User: The target is a Tyr recombinase domain-containing protein from Paenibacillus, possibly a single domain of it: MSRITKDELVLFISDLEKYEDIALLLCTFLGITREELSTLTVNSVLKDDLFLYDRDKTRVFNYNDTSEHQLLRSLLARMNEEEIRNISRNMDERFVRLGELINMKNMTFDYIRASGKEAGTF

The starting binder is an antibody Fv: VH: QVQLKESGPGLVAPSQSLSITCTVSGFSLSTHFVSWIRQPPGKGLEWLGVINPDGDTHYNSAFLSRLSISKDNSKSQVFLKMNSLQTDDTAIYYCVRLKAGDDQVWGAGTTVTVSS VL: DVLMTQTPLSLPVSLGDQASISCRSSQSVLFFGEVNNLEWYLQKPGQSPQLLIYKAFYRASGVPDRFSGSGSGTDFTLKINRVEAEDLGLYYCFQTFKYPFTFGGGTKLEIK

A model of the two together, with the target as the first chain:
Amino acid sequence: MSRITKDELVLFISDLEKYEDIALLLCTFLGITREELSTLTVNSVLKDDLFLYDRDKTRVFNYNDTSEHQLLRSLLARMNEEEIRNISRNMDERFVRLGELINMKNMTFDYIRASGKEAGTF
Amino acid sequence: QVQLKESGPGLVAPSQSLSITCTVSGFSLSTHFVSWIRQPPGKGLEWLGVINPDGDTHYNSAFLSRLSISKDNSKSQVFLKMNSLQTDDTAIYYCVRLKAGDDQVWGAGTTVTVSS
Amino acid sequence: DVLMTQTPLSLPVSLGDQASISCRSSQSVLFFGEVNNLEWYLQKPGQSPQLLIYKAFYRASGVPDRFSGSGSGTDFTLKINRVEAEDLGLYYCFQTFKYPFTFGGGTKLEIK
Repeated sequence: MSRITKDELVLFISDLEKYEDIALLLCTFLGITREELSTLTVNSVLKDDLFLYDRDKTRVFNYNDTSEHQLLRSLLARMNEEEIRNISRNMDERFVRLGELINMKNMTFDYIRASGKEAGTF
Repeated sequence: QVQLKESGPGLVAPSQSLSITCTVSGFSLSTHFVSWIRQPPGKGLEWLGVINPDGDTHYNSAFLSRLSISKDNSKSQVFLKMNSLQTDDTAIYYCVRLKAGDDQVWGAGTTVTVSS
Repeated sequence: DVLMTQTPLSLPVSLGDQASISCRSSQSVLFFGEVNNLEWYLQKPGQSPQLLIYKAFYRASGVPDRFSGSGSGTDFTLKINRVEAEDLGLYYCFQTFKYPFTFGGGTKLEIK
């Protein structure tokens, strides 16, 4: 099974309406973990960075000049507190539904994250 | 084999309501958007509205007060209702699966004539 | 609402001519600086519209390579390199960036 490419992902997300779904796909493709996603708030969203928490550890996710990074930066800046908290809500069910839109039966968090790794995003 | 098929009344009197059913096959209404588009005789295409997988709807501003789109996912049917028909509502009405990249599909259309 | 303005309204050609059709939107249809949510359709007489170009640039399956799309943001062009008889009909641009989705007014490609 071939991985989804960056270009395929960007075309796919341009057809989506919910910012939460777009952010979920982008964050996952960029190597943000389940735990980091579950703890996102508006306070995580900084002007040039994304502040991530994983229980005992914190890290700063720096946006670079790539299209996927700038897309995520612009998107998160437009989202309210509820939308940001919803990024991780029911993500496994949402990955299944999102996969159906592109005729992909097994789209999962792990599939999208692995695709991002193969594309060299992290 | 993705298909959409419109079924409508053909002839409708002015001031009456239009009801058209779009029956879909080969895809799920819980996953895909379905739009309604019409074309009056000798005129251009006119997007009427959409129903999303979650049941949310959006309508063309000109039709907002008299247009309703609904669906029944278990029957694979989408419904268009338009009130207060006038003769200029005569058109071919299409249901369409849009925003599937290269993978969009149009119904064959159903002609509705509004005449006494 | 995003207004889509097509020119020309009518485009008479001889077979083998190059044809260009313009579509201008009143607002940008460029998704986050990356993807133009702009489509081109051909409607042949007595038929449903068929997709030619999606995302401004990409030919739909089965569309000959004599069709090409260009432009970005607010200004888009459909080019037909060598017009064939099967290319005659009504051409529409269509934006799916912002509700309500809107068509251009159409361009009739016809024989001189």

Where do they meet?

Expert: On a mostly helical surface. Binder residues carry H: or L: for the heavy or light chain, target residues have no prefix, and numbering is sequential along each chain. The light chain covers a largely hydrophobic patch including Val10, Leu11, Ile13, Ile22, Leu71 and Leu75. Both chains contact the polar stretch from Ser14 to Lys18, and the heavy chain reaches Glu100 and Leu101. Nothing here is measured; all structures and outcomes are computed predictions.

User: Characterise the binding outcome of the first step, H:Lys99Ile.

Expert: Predicted binding is severely impaired. In CDR-H3, H:Lys99 lies against Asp15, whereas the isoleucine variant cannot be placed reliably on the target. A positive, flexible side chain probably suits this acidic neighbourhood better than a branched hydrocarbon. The starting sequence remains the working design.

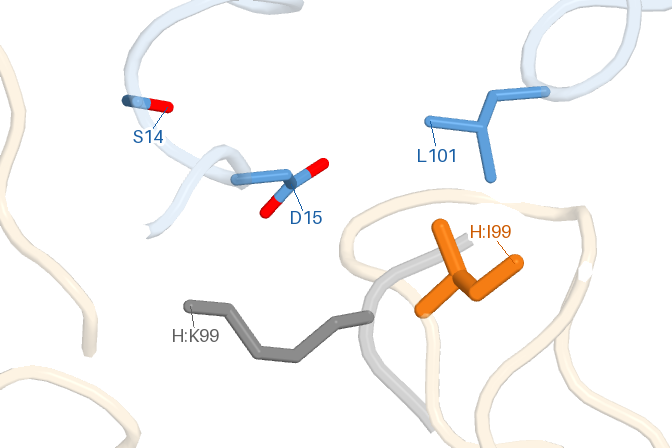
H:Lys99Ile is overlaid on the starting pose near Ser14, Asp15 and Leu101, with the old side chain gray, the new one orange and target residues blue. In every panel, a dashed line is a polar contact in that particular model; the description keeps to bonds found in a majority of the models.

User: With H:His32Tyr + L:Phe31Leu, would the binder hold the target more firmly?

Expert: No, far less firmly in the prediction, so neither is kept. H:His32 in CDR-H1 rests on the target's Leu101, and L:Phe31 in CDR-L1 on Ile13, Ser14 and Ile22. The variant has no dependable docking arrangement. Tyrosine may crowd its site, or leucine may underfill the space left by phenylalanine; this step cannot separate them.

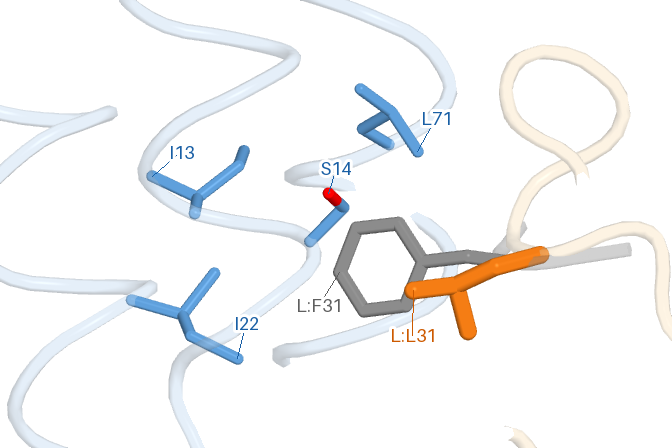
L:Phe31Leu is shown with Ile13, Ser14, Ile22 and Leu71.

User: Does H:Asn52His + H:Asp54Ala improve recognition of the target?

Expert: No, modelled recognition worsens sharply, and the pair is dropped. In CDR-H2, H:Asn52 hydrogen-bonds to Glu17 and H:Asp54 forms a salt bridge with Lys18. The new contacts are uncertain, but alanine cannot pair with a charge, and histidine may not reproduce asparagine's bonding geometry. Either could be responsible.

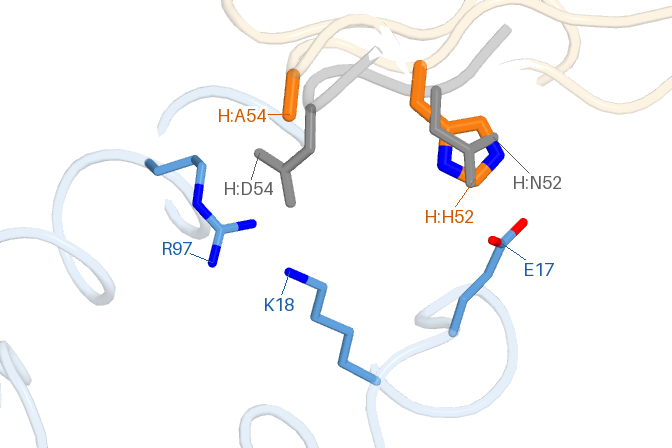
H:Asn52His + H:Asp54Ala is shown with Glu17, Lys18 and Arg97.

User: Is L:Glu34Lys likely to make the binder stickier?

Expert: No, it is expected to be much less sticky, so glutamate stays. L:Glu34 in CDR-L1 sits against Val10 and Ser67, and with lysine no convincing complex emerges. The charge reversal may matter, but glutamate has no salt bridge to the target to lose, so the contacts leave this unexplained.

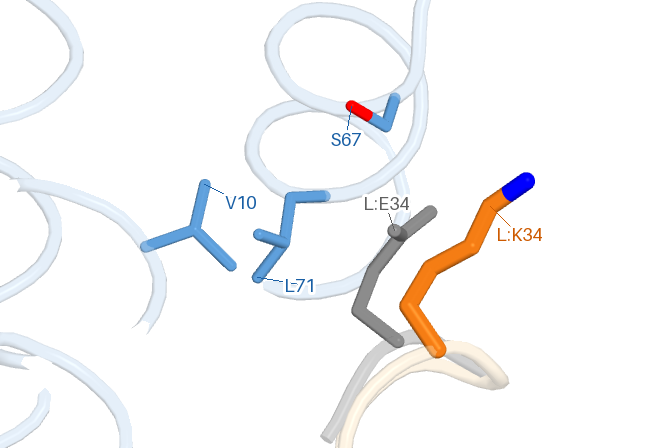
L:Glu34Lys is overlaid on the starting pose beside Val10, Ser67 and Leu71.

User: Is L:Asn37Ser a gain or a loss for binding?

Expert: A large predicted loss, and it is set aside. L:Asn37 in CDR-L1 hydrogen-bonds to the backbone of Ser14. The variant's placement is unresolved, but serine, although polar, is plausibly too short to reach that backbone.

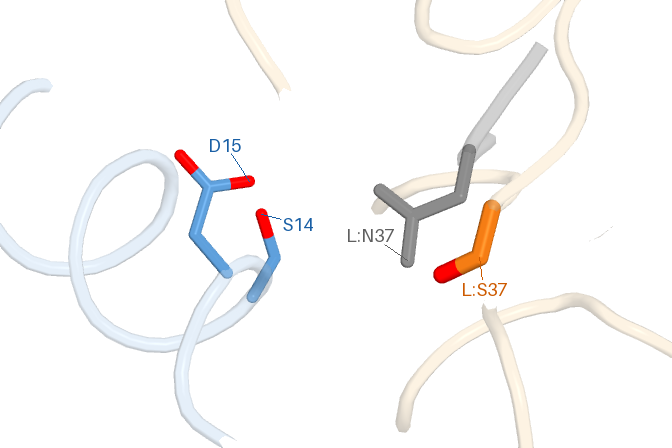
L:Asn37Ser appears beside Ser14 and Asp15.

User: Characterise the effect of L:Phe32His on binding.

Expert: Computed binding is greatly impaired, so phenylalanine remains. This CDR-L1 ring lies against Leu71, Ser74, Leu75 and Arg78, while the histidine variant gives no trustworthy contacts. A smaller, more polar ring probably makes a poor partner for the leucines.

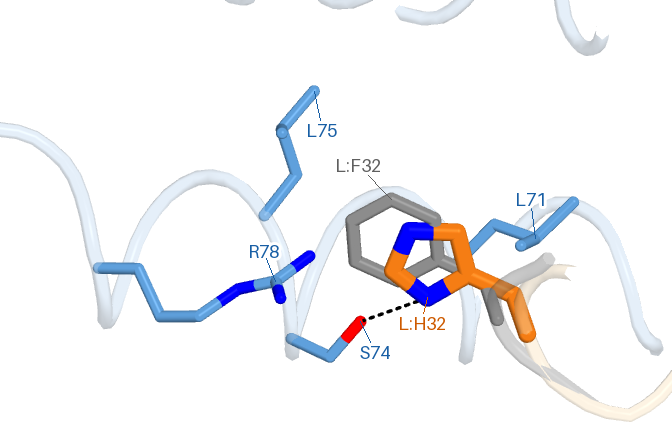
L:Phe32His appears with Leu71, Ser74, Leu75 and Arg78.

User: Would L:Tyr99Trp give a firmer hold?

Expert: No, the predicted hold is far weaker, and tyrosine stays. L:Tyr99 in CDR-L3 both leans on Glu17 and hydrogen-bonds to it. With tryptophan, the binder's position becomes uncertain. Losing the hydroxyl and adding bulk may each disturb the fit to that carboxylate.

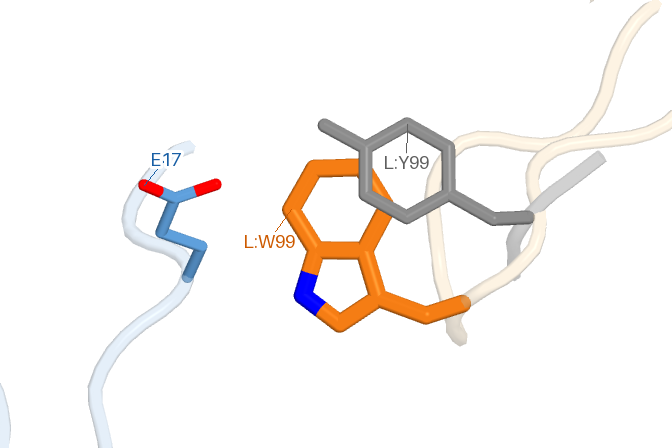
L:Tyr99Trp is shown beside Glu17.

User: Does H:Phe33Tyr confer better recognition?

Expert: Yes, predicted recognition improves, and this becomes the working design. Either ring at this CDR-H1 position rests against Glu17. The hydroxyl may suit the polar surroundings, although it shows no new hydrogen bond to the target. Elsewhere, L:Phe32 gains contact with Tyr19 and L:Glu34 with Leu71, so a subtle resettling of the interface may contribute.

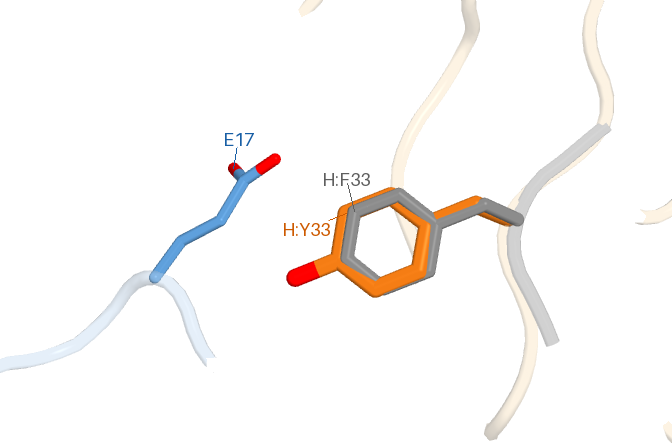
H:Phe33Tyr is shown beside Glu17.

User: Is L:Phe31Ile likely to make it stickier?

Expert: No, it is modelled as far less sticky and is not carried forward. In the working design, L:Phe31 touches Ile13, Ser14, Ile22 and Leu71; isoleucine leaves no reliable bound arrangement. A smaller, branched side chain probably cannot cover this patch as a flat ring does. That also fits the earlier pair containing L:Phe31Leu.

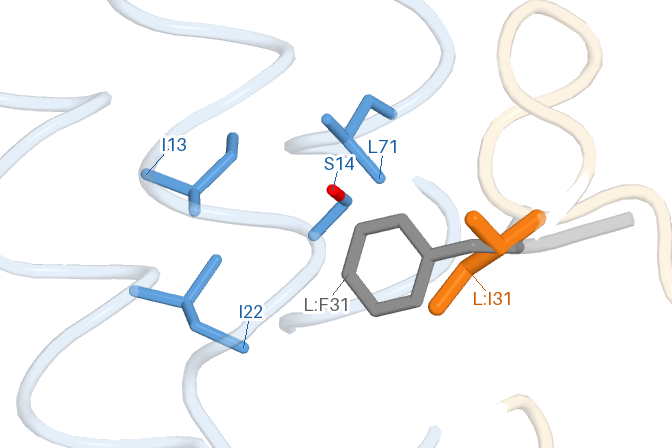
L:Phe31Ile appears among Ile13, Ser14, Ile22 and Leu71.

User: Does H:Lys99Tyr + H:Ala100Thr amount to a gain or a loss?

Expert: A heavy loss in predicted binding, so both are discarded. H:Lys99 now lies against Asp15, hydrogen-bonds to its backbone and forms a salt bridge with Glu17, while its CDR-H3 neighbour H:Ala100 only grazes Asp15. The variant cannot be docked with confidence. Removing the positive charge is a plausible cause, as with H:Lys99Ile, but threonine may contribute.

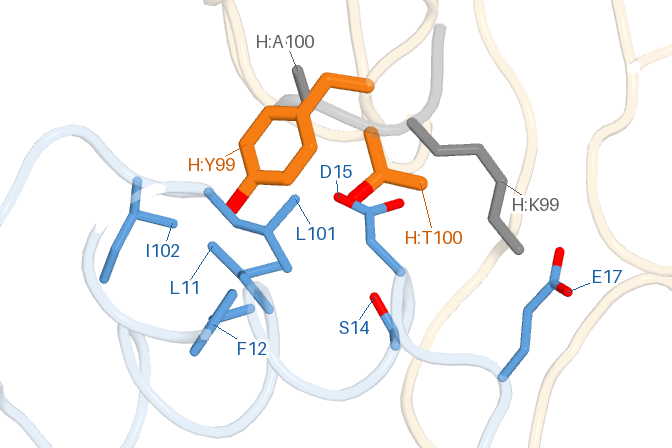
H:Lys99Tyr + H:Ala100Thr is overlaid on the working design's pose, with target residues including Asp15, Glu17 and Leu101.

User: Characterise the binding outcome of H:Gly101Leu.

Expert: Binding is predicted to improve, and the mutation joins the working design. H:Gly101 in CDR-H3 uses its backbone to hydrogen-bond to Asp15. Leucine gives up that bond here and settles against Leu11. Burying hydrophobic surface that glycine cannot reach probably outweighs the loss.

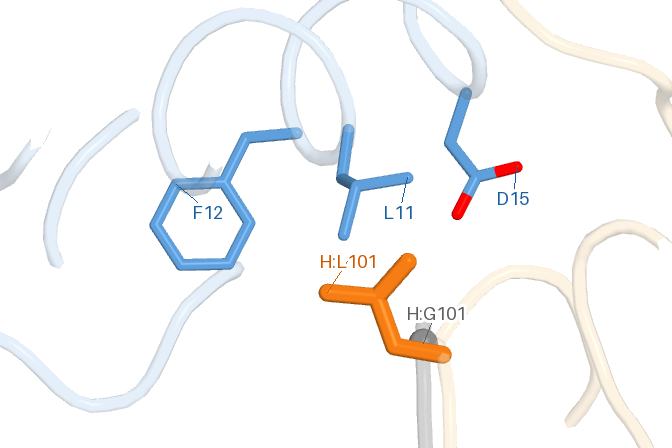
H:Gly101Leu is shown with Leu11, Phe12 and Asp15.

User: With L:Phe31Trp, would the binder hold on more firmly?

Expert: Yes, more firmly according to the prediction, so it is carried forward. Tryptophan meets Ile13, Ser14, Ile22 and Leu71 just as phenylalanine does, while L:Glu34 loses its contact with Leu71. The broader ring presumably covers the same patch more fully, consistent with the poor showing of smaller side chains here.

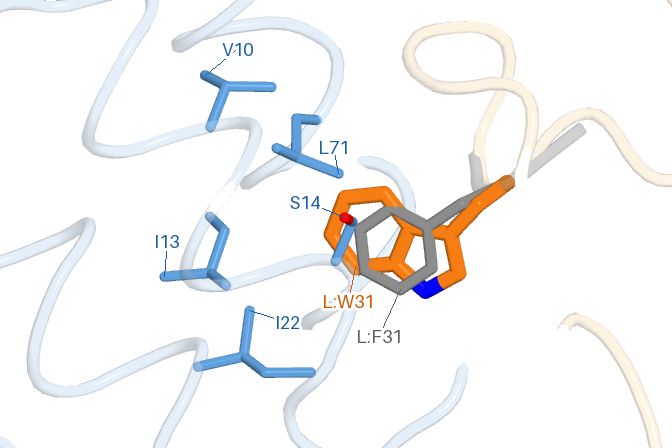
L:Phe31Trp appears among Val10, Ile13, Ser14, Ile22 and Leu71.

User: Does H:Asp54Leu improve recognition?

Expert: No, computed recognition worsens, and aspartate stays. Its salt bridge with Lys18 gives way to a glancing contact from leucine, and H:Lys99 also loses its salt bridge with Glu17. This target loop seems to favor charge pairing over hydrophobic bulk, which may also bear on the earlier pair containing H:Asp54Ala.

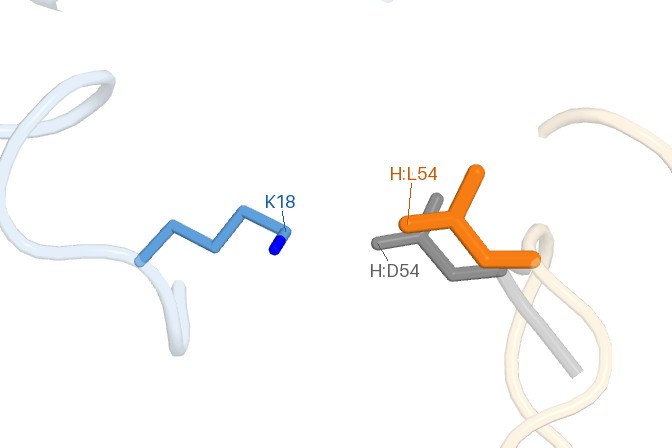
H:Asp54Leu is shown beside Lys18.

User: Is L:Glu34Leu + L:Asn37Gln likely to make the binder stickier?

Expert: Yes, it is expected to be stickier, and both enter the working design. L:Glu34 by now only brushes Val10 and Ser67, whereas leucine nestles against them and Leu71. L:Gln37 preserves the hydrogen bond to the Ser14 backbone. Elsewhere, the backbone of H:Leu101 gains a hydrogen bond to Asp15, and L:Phe32 loses contact with Tyr19. Leucine plausibly suits its mostly nonpolar surroundings better than glutamate or lysine, and glutamine may have the reach that serine lacks, but neither mutation can be credited alone.

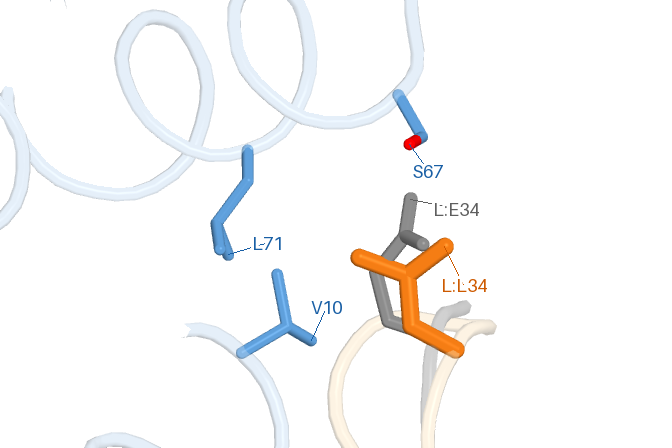
L:Glu34Leu appears with Val10, Ser67 and Leu71.

User: Which design is best overall?

Expert: The one carrying H:Phe33Tyr + H:Gly101Leu + L:Phe31Trp + L:Glu34Leu + L:Asn37Gln. Its predicted binding is far better than that of the starting design, and its interface is modelled with confidence.

Its sequence is: VH: QVQLKESGPGLVAPSQSLSITCTVSGFSLSTHYVSWIRQPPGKGLEWLGVINPDGDTHYNSAFLSRLSISKDNSKSQVFLKMNSLQTDDTAIYYCVRLKALDDQVWGAGTTVTVSS VL: DVLMTQTPLSLPVSLGDQASISCRSSQSVLWFGLVNQLEWYLQKPGQSPQLLIYKAFYRASGVPDRFSGSGSGTDFTLKINRVEAEDLGLYYCFQTFKYPFTFGGGTKLEIK

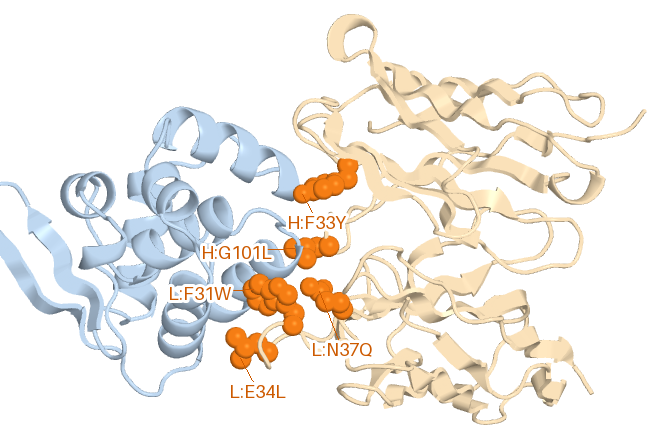
The whole final complex shows the target in pale blue and the binder in pale orange, with side chains that differ from the start as orange spheres.

User: What does this target want from a binder?

Expert: The predictions favor broad hydrophobic coverage of the helices alongside well-matched polar contacts. Coverage comes from a large aromatic, L:Trp31, over Ile13 and Leu71, from L:Phe32 against Leu71 and Leu75, and from H:Leu101 on Leu11. L:Leu34 near Val10 is favored together with L:Gln37, whose amide reaches the Ser14 backbone.

On the polar side, they favor a positive H:Lys99 by Asp15 and Glu17, a negative H:Asp54 opposite Lys18, and H:Tyr33, H:Asn52 and L:Tyr99 around Glu17. Other modelled contacts, untested by mutation, include L:Lys55 with Ser14 and Asp15, L:Val35 and L:Tyr58 with Leu11, H:Thr31 with Glu100, and H:Asp103 with Asn103.

They argue against removing the charge of H:Lys99 or H:Asp54, and against smaller aliphatic side chains at L:31, histidine at L:32, lysine at L:34, serine at L:37 and tryptophan at L:99. Added hydrophobic bulk seems most useful where it meets nonpolar surface without displacing a side chain's salt bridge or hydrogen bond.